# Designing a minibinder for a bacterial uracil phosphoribosyltransferase

The starting design is a 66-residue minibinder whose sixth strand lies alongside the last strand of its target, a bacterial uracil phosphoribosyltransferase.

Target sequence: MKKLIVTRHPALVEYLRQLDLVDSSAEVVTHATPDKVAGRHVYGVLPHHLSCLCTAYTEVPLLLPVELRGHELTLAQVEQYAQPVQTYTVQIII

Starting binder: DNYEVEIFDARGYRIFVIKDKDTGYSTLIILDKDGNVVFRLRAPIKVVQEPDGSVYLLIPKEALNQ

Folding the sequences together gives this model.
């Protein structure tokens, strides 16, 4: 199962590699589409109409202070503000 | 008294998500149309209800390896 990282933050890719969750073969995109995410193990933050298409969805939330939102983050900032990594199966029931 | 119960009816199943607010753990119970329990899981499940009426369960994958 090919891993996919969905993020606008290059430092988040480095962070996930430091955690040994992904390697250099993982595909990185900044915008998720149904055909990209379907049947894959996705790392990032997705709307749930997309995360429910994933075989596995590893949510990587960043609780950024307002002044950092929209800015390029350093690895240190990602490490500081990343919330615990959790892997889900997302099931649509209605 | 510190529980939140959500009930959904979908595709002939009745789905209960019973959240213990103190622990954050939920009990997911699925009944078939005859009232039989066909699935039960205790896990920190998130329930997401969207404005369009869709409902998603976020189930930690490690809980499914039990």
């Amino acid at each position: 199962m090919k891993k996919l990282i969905v993020t606008r933050h290059p430092a988040l890719v480095e962070y996930l590699r430091q955690l040994d969750l992904v390697d250099s073969s993982a595909e990185v995109v900044t915008h998720a589409t149904p055909d990209k995410v379907a049947g894959r193990h996705v790392y990032g933050v997705l709307p749930h109409h997309l995360s429910c298409l994933c075989t596995a969805y590893t949510e990587v939330p960043l609780l950024l202070p307002v002044e950092l939102r929209g800015h390029e983050l350093t690895l240190a900032q990602v490490e500081q503000y990343a919330q615990p990594v959790q892997t889900y199966t997302v099931q649509i029931i209605i | 008294d510190n529980y939140e119960v959500e009930i959904f009816d979908a595709r002939g199943y009745r789905i209960f998500v019973i959240k213990d607010k103190d622990t954050g753990y939920s009990t997911l119970i699925i009944l078939d149309k005859d009232g039989n329990v066909v699935f039960r899981l205790r896990a920190p499940i998130k329930v997401v209800q969207e404005p369009d009426g869709s409902v998603y369960l976020l189930i930690p994958k490690e809980a499914l390896n039990q």

Binder residues Val55, Leu57, Ile59 and Lys61 form backbone hydrogen bonds along the target's Thr87 to Ile94. The binder's Tyr56 and Leu58 reach toward a target helix bearing His48, while its Phe8 and Ile15 cover the target's Ile93.

All structures and binding effects here are computed estimates that only experiments could confirm. Each mutant is made from, and compared with, the best design so far, called the incumbent. Mutations are always in the binder.

## The pairing strand and its surroundings

What happens with valine in place of Asp9, tyrosine in place of Leu58 and leucine in place of Ile59? Asp9 grazes target Ile94, Leu58 rests on target His48, Tyr88 and Val90, and Ile59 pairs with target Thr89.

Prediction: The mutant ranks worse. The binder sits differently, with Val9 against Ile94 and neither Tyr58 nor Leu59 in lasting contact. Altering two neighbors in the pairing strand may spoil its fit.

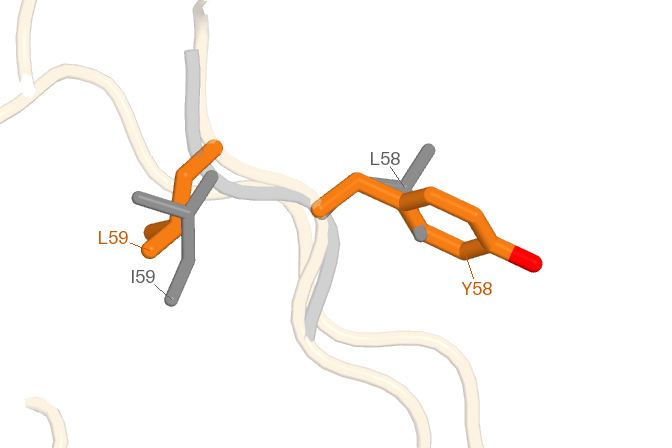
Tyrosine for Leu58 and leucine for Ile59, with the old binder laid onto the new pose and no target residue near enough to draw; close-ups show old side chains gray, new ones orange and target residues blue. In every panel, a dashed line is a polar contact in that particular model; the description keeps to bonds found in a majority of the models.

How does the design fare with lysine in place of both Leu31 and Pro44, and arginine in place of Gln49? None of the three has a steady hold on the target.

Prediction: The mutant is far superior by the score and becomes the incumbent. The new side chains also stay clear of the target, and binder Lys61 loses its packing on target Tyr88 and Thr89. These contacts do not explain the gain; an effect on the binder's own fold or charge is possible.

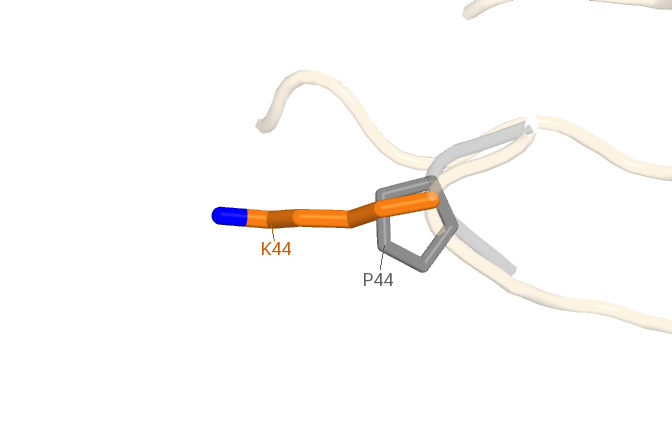
Lysine in place of Pro44, with no target residue near enough to draw.

What about glycine in place of Asp1 and leucine in place of Lys61? Asp1 lies off the interface, while Lys61, in the loop after the pairing strand, touches target Ala56 and Thr87.

Prediction: Binding is predicted to strengthen, and both mutations are carried forward. Leu61 keeps the backbone bond and packing with Thr87 but leaves Ala56. An uncharged side chain may sit more comfortably against threonine, though Gly1, which makes no steady contact, could also contribute.

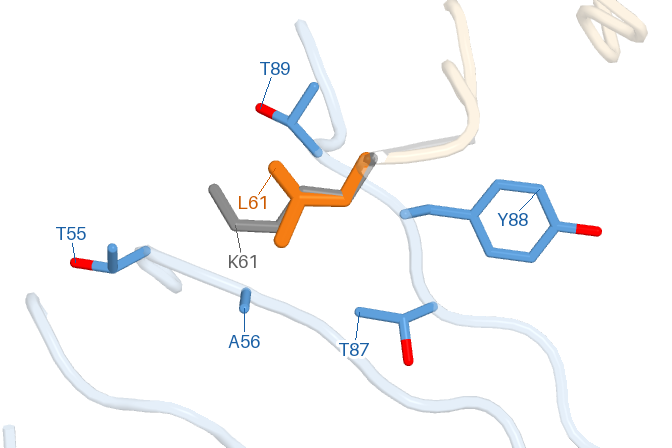
Leucine in place of Lys61, beside target Ala56, Thr87, Tyr88 and Thr89.

## The middle of the strand and the following loop

What is the effect of aspartate in place of Glu50 and tyrosine in place of Leu57? Glu50 brushes target His48. Leu57 pairs with the backbone of target Gln91 and leans on Ile93.

Prediction: Predicted binding is weaker. Tyr57 adds a hydrogen bond and packing with Gln91, and binder Arg11 bonds to the Ile93 backbone, but binder Ile15 leaves Ile93 and Leu58 leaves His48. The larger ring may unsettle the nonpolar packing nearby.

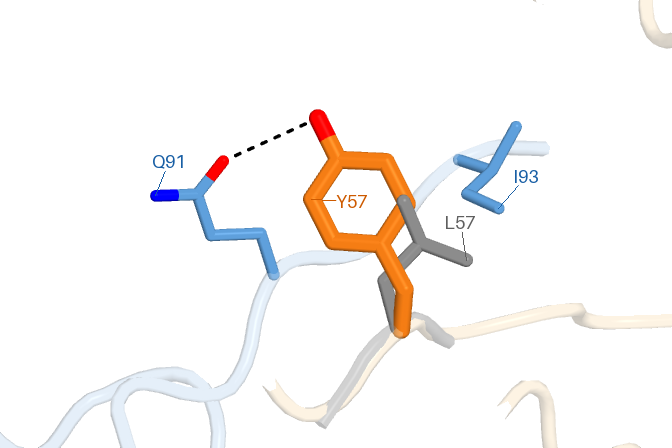
Tyrosine in place of Leu57, beside target Gln91 and Ile93.

What follows from alanine in place of Leu57, isoleucine in place of Leu58 and glutamine in place of Leu61? These leucines cover, respectively, target Ile93, the patch around Tyr88, and Thr87.

Prediction: This mutant ranks far worse. Ile58 keeps the same partners and Gln61 adds a hydrogen bond to Thr89, but Ala57 no longer reaches Ile93. Binder Phe8 loses Ile93 and Ile94 as other residues move in, and a salt bridge between binder Lys46 and target Glu59, present in the incumbent, breaks. Disturbed packing around Ile93 is a plausible cause.

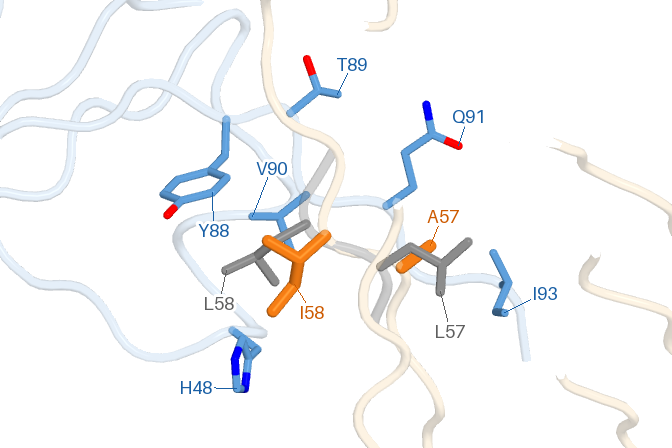
Alanine for Leu57 and isoleucine for Leu58, with target His48, Tyr88, Val90 and Ile93.

How does the incumbent respond to leucine in place of Lys31, tyrosine in place of Arg42 and lysine in place of Leu61? Only Leu61 holds the target, at Thr87.

Prediction: The mutations are predicted to weaken binding greatly. Lys61 regains target Ala56, and the other two make no steady contact, so the interface offers little explanation. Two of the mutations undo earlier ones, which hints that Lys31 or Leu61 is useful, but Tyr42 could be responsible instead.

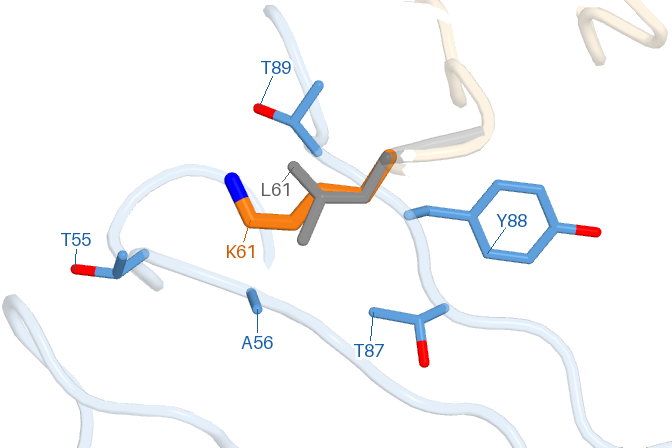
Lysine in place of Leu61, beside target Ala56, Thr87, Tyr88 and Thr89.

## The rim and its neighbors

What comes of alanine in place of Glu50 and aspartate in place of Glu62? Glu50 skims target His48, and Glu62 hydrogen-bonds to target Gln86.

Prediction: The ranking is about the same, and the incumbent stays. Ala50 loses touch and the shorter Asp62 only just reaches Gln86. Both contacts seem dispensable, perhaps because water can satisfy polar groups at the rim.

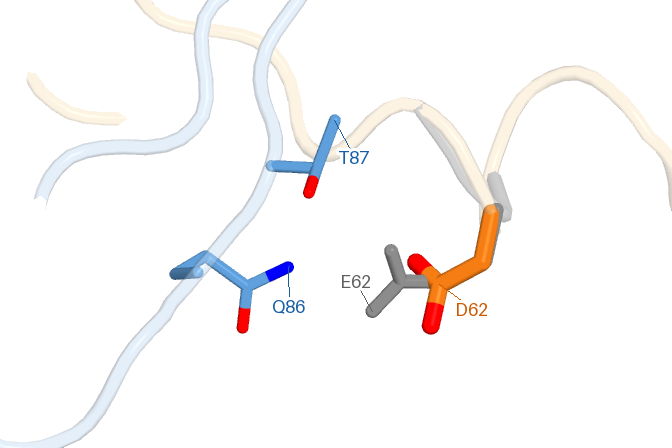
Aspartate in place of Glu62, near target Gln86 and Thr87.

What happens with asparagine in place of Gly53, phenylalanine in place of Tyr56 and lysine in place of Leu64? Gly53 grazes target Ile94, Tyr56 nestles among target His48, His49, Cys52, Val90 and Ile92, and Leu64 covers target Thr89.

Prediction: The mutant is inferior by the score. Phe56 keeps all of the tyrosine's partners and binder Asp52 gains a hydrogen bond to His49, but Lys64 lets go of Thr89. That loss may matter, as may the missing hydroxyl or the loss of glycine's flexibility.

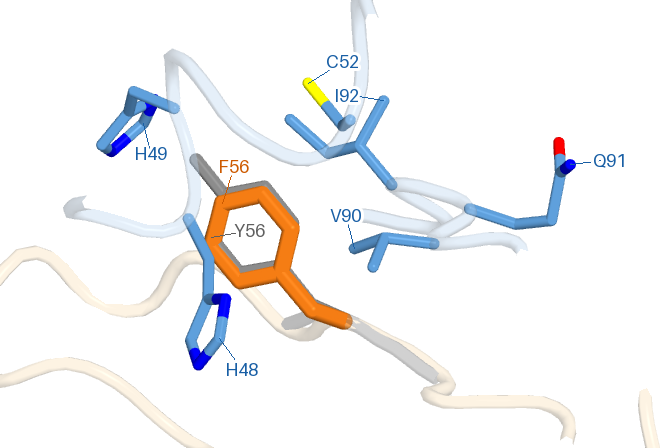
Phenylalanine in place of Tyr56, among target His48, His49, Cys52, Val90 and Ile92.

What about lysine in place of Arg11, together with aspartate in place of Glu62? Arg11 lightly touches target Ile92 and Ile93, while Glu62 bonds to target Gln86.

Prediction: Predicted binding is essentially unchanged, so neither is kept. Lys11 has no steady contact and Asp62 again gives up the hydrogen bond, further suggesting that it contributes little.

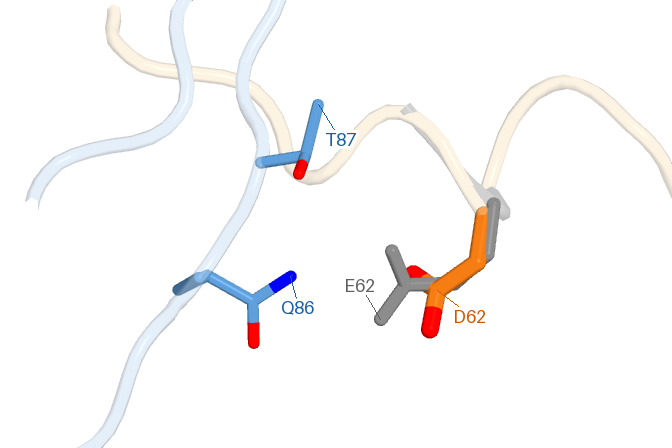
Aspartate in place of Glu62, with target Gln86 and Thr87.

How does the design fare with tyrosine in place of Phe8 and glutamine in place of both Glu50 and Ser54? Phe8 lies on target Ile93 and Ile94, while Glu50 and Ser54 only brush target His48 and Ile94, respectively.

Prediction: The mutant ranks about level with the incumbent, which remains. Tyr8 covers the same isoleucines, Gln50 still skims His48, and Gln54 settles against Ile92. Either aromatic ring appears to serve at position 8.

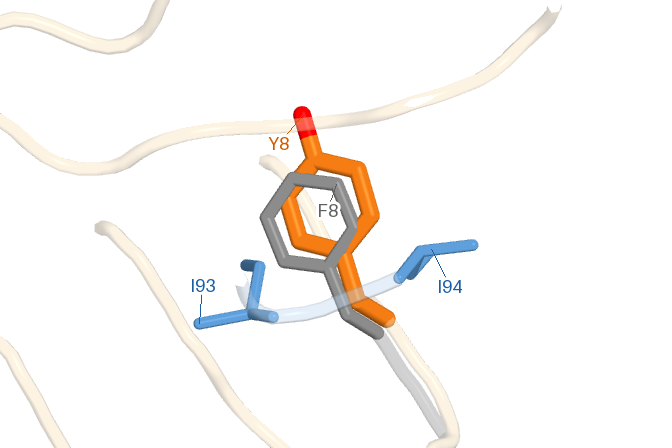
Tyrosine in place of Phe8, against target Ile93 and Ile94.

## The side facing the target helix

What is the effect of tryptophan in place of Tyr56, lysine in place of Leu58 and proline in place of Glu62? Tyr56 and Leu58 share target His48 and Val90, and Glu62 reaches target Gln86.

Prediction: Predicted binding is much weaker. Trp56 loses Val90, Lys58 loses His48 and Pro62 makes no steady contact. Lys58 forms a salt bridge with target Glu59, while binder Lys46 loses both that partner and Tyr88. Extra bulk and charge probably fit this largely nonpolar patch poorly.

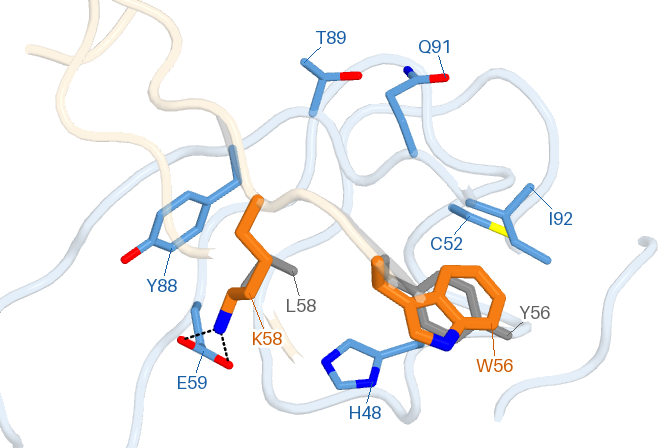
Tryptophan for Tyr56 and lysine for Leu58, with target His48, Cys52, Glu59 and Tyr88.

What follows from tryptophan in place of Ser54 and tyrosine in place of Leu58? Ser54 hardly reaches target Ile94, whereas Leu58 sits against target His48, Tyr88 and Val90.

Prediction: By the score, the mutant is far inferior. The binder shifts, bringing Trp54 against target His9, Leu12, Val60, Leu62 and Val78, and Tyr58 against target Leu64 and Arg69. Both mutants carrying Tyr58 change pose, suggesting that its ring does not fit the leucine's site.

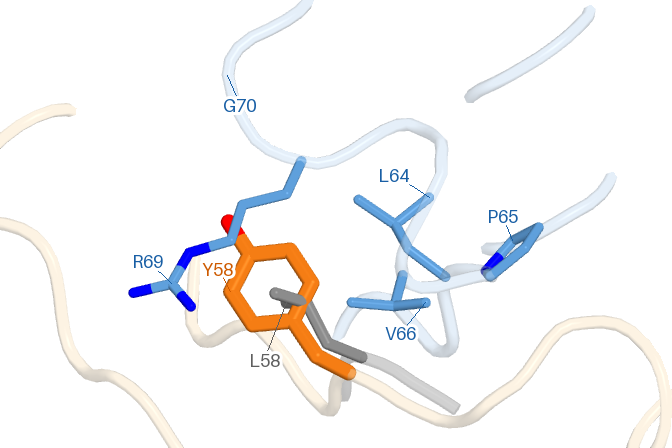
Tyrosine in place of Leu58 near target Leu64 and Arg69, with the old binder laid onto the new pose.

What comes of threonine in place of Tyr56 and asparagine in place of Pro60? Tyr56 spans the target's helix and strand, and Pro60 rests on target Tyr88.

Prediction: The mutant ranks far worse. No reliable binding arrangement emerges, so its contacts cannot be read. Threonine is probably too small to fill the tyrosine's space, and losing proline may loosen the strand's end.

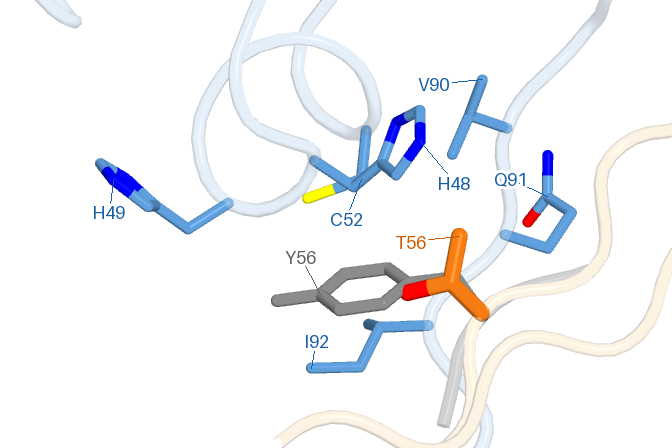
Threonine in place of Tyr56 near target His48, Cys52 and Ile92, with the mutant laid onto the incumbent's pose.

## The flanks of the pairing strand

What happens with tyrosine in place of Ala10, phenylalanine in place of Val55 and asparagine in place of Leu58? Ala10 grazes target Ile93 and Ile94, Val55 pairs and packs with both, and Leu58 covers the patch around target Tyr88.

Prediction: Binding is expected to weaken sharply. The model cannot place this binder with confidence. Two added rings may crowd the target's tail, while asparagine removes a nonpolar anchor.

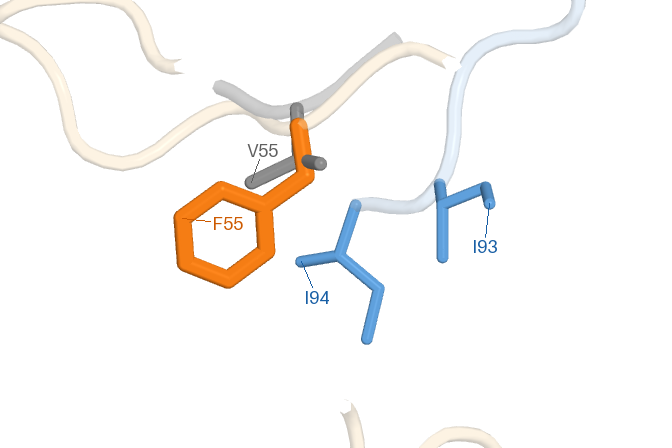
Phenylalanine in place of Val55, with target Ile93 and Ile94.

What about tryptophan in place of Val55 and glutamine in place of Leu64? Val55 holds target Ile93 and Ile94, and Leu64 lies on target Thr89.

Prediction: The ranking is far worse. Trp55 retains only Ile93, while binder Phe8, Ile15 and Ile59 lose packing on Ile94, Ile93 and Thr89, respectively. Gln64 hydrogen-bonds to Thr89. A large ring at position 55 likely pries the strand ends apart.

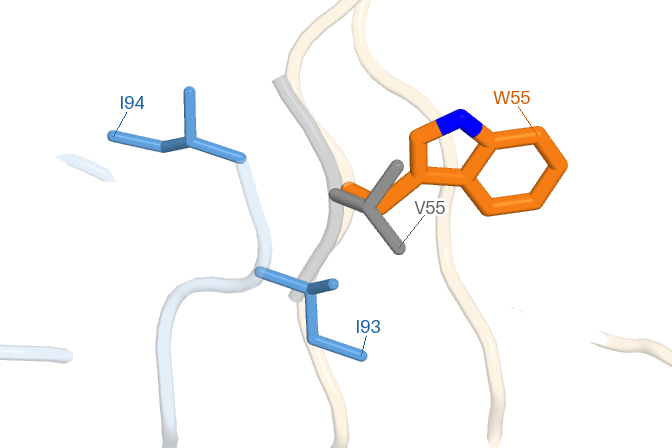
Tryptophan in place of Val55, with target Ile93 and Ile94.

How does the incumbent respond to isoleucine in place of Lys46 and aspartate in place of Glu62? Lys46 bridges to target Glu59 and leans on Tyr88, while Glu62 bonds to target Gln86.

Prediction: These mutations are predicted to weaken binding. Ile46 keeps Tyr88 but cannot form the salt bridge, and Asp62 loses contact. Binder Phe8 also leaves Ile93 and Ile94, as binder Ile7 meets Ile93. Since Asp62 is tolerated in two other mutants, losing the lysine is the likelier cause.

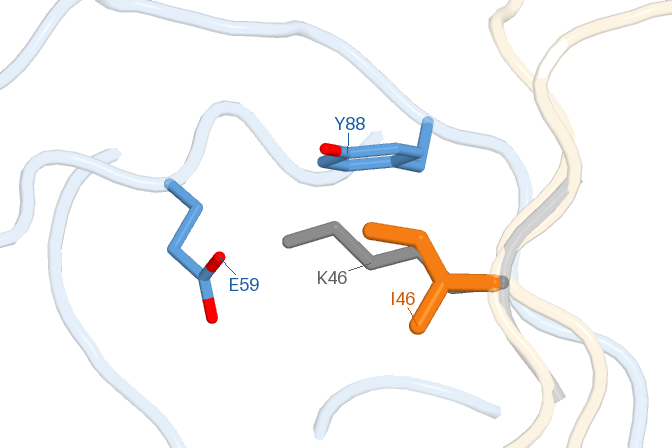
Isoleucine in place of Lys46, beside target Glu59 and Tyr88.

## What the target wants from a binder

The best design carries Gly1, Lys31, Lys44, Arg49 and Leu61. It ranks far better than the start, and its interface is modelled with confidence.

Final binder: GNYEVEIFDARGYRIFVIKDKDTGYSTLIIKDKDGNVVFRLRAKIKVVREPDGSVYLLIPLEALNQ

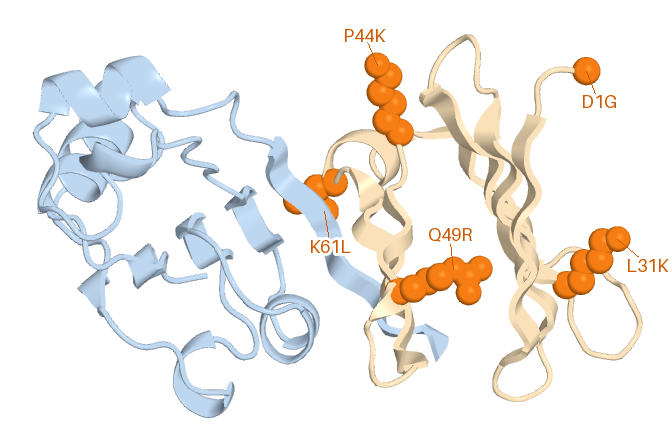
The final complex, with the target pale blue, the binder pale orange and side chains that differ from the start as orange spheres.

The predictions favor a binder strand paired with the target's Thr87 to Ile94 through positions 55, 57, 59 and 61. Its side chains are best kept nonpolar and moderate in size: Val55, Leu57, Ile59 and Leu61. Tyr56 and Leu58 fill the patch around target His48 and Val90, and Pro60 rests on target Tyr88.

Around this strand, the predictions favor an aromatic ring at 8 and Ile15 over target Ile93, Leu64 over target Thr89, and a positive charge at 46 facing target Glu59. Binder positions 11, 50 and 62 tolerate the modest changes seen in the level-ranking mutants. The largest gain comes from three positively charged residues with no steady target contact, for reasons that remain unclear.

The predictions argue against large rings at 55, 57 or 58, shrinking 56 or 57, and trading nonpolar packing for polar contacts. Because every mutant combines mutations, these preferences for individual positions remain inferences.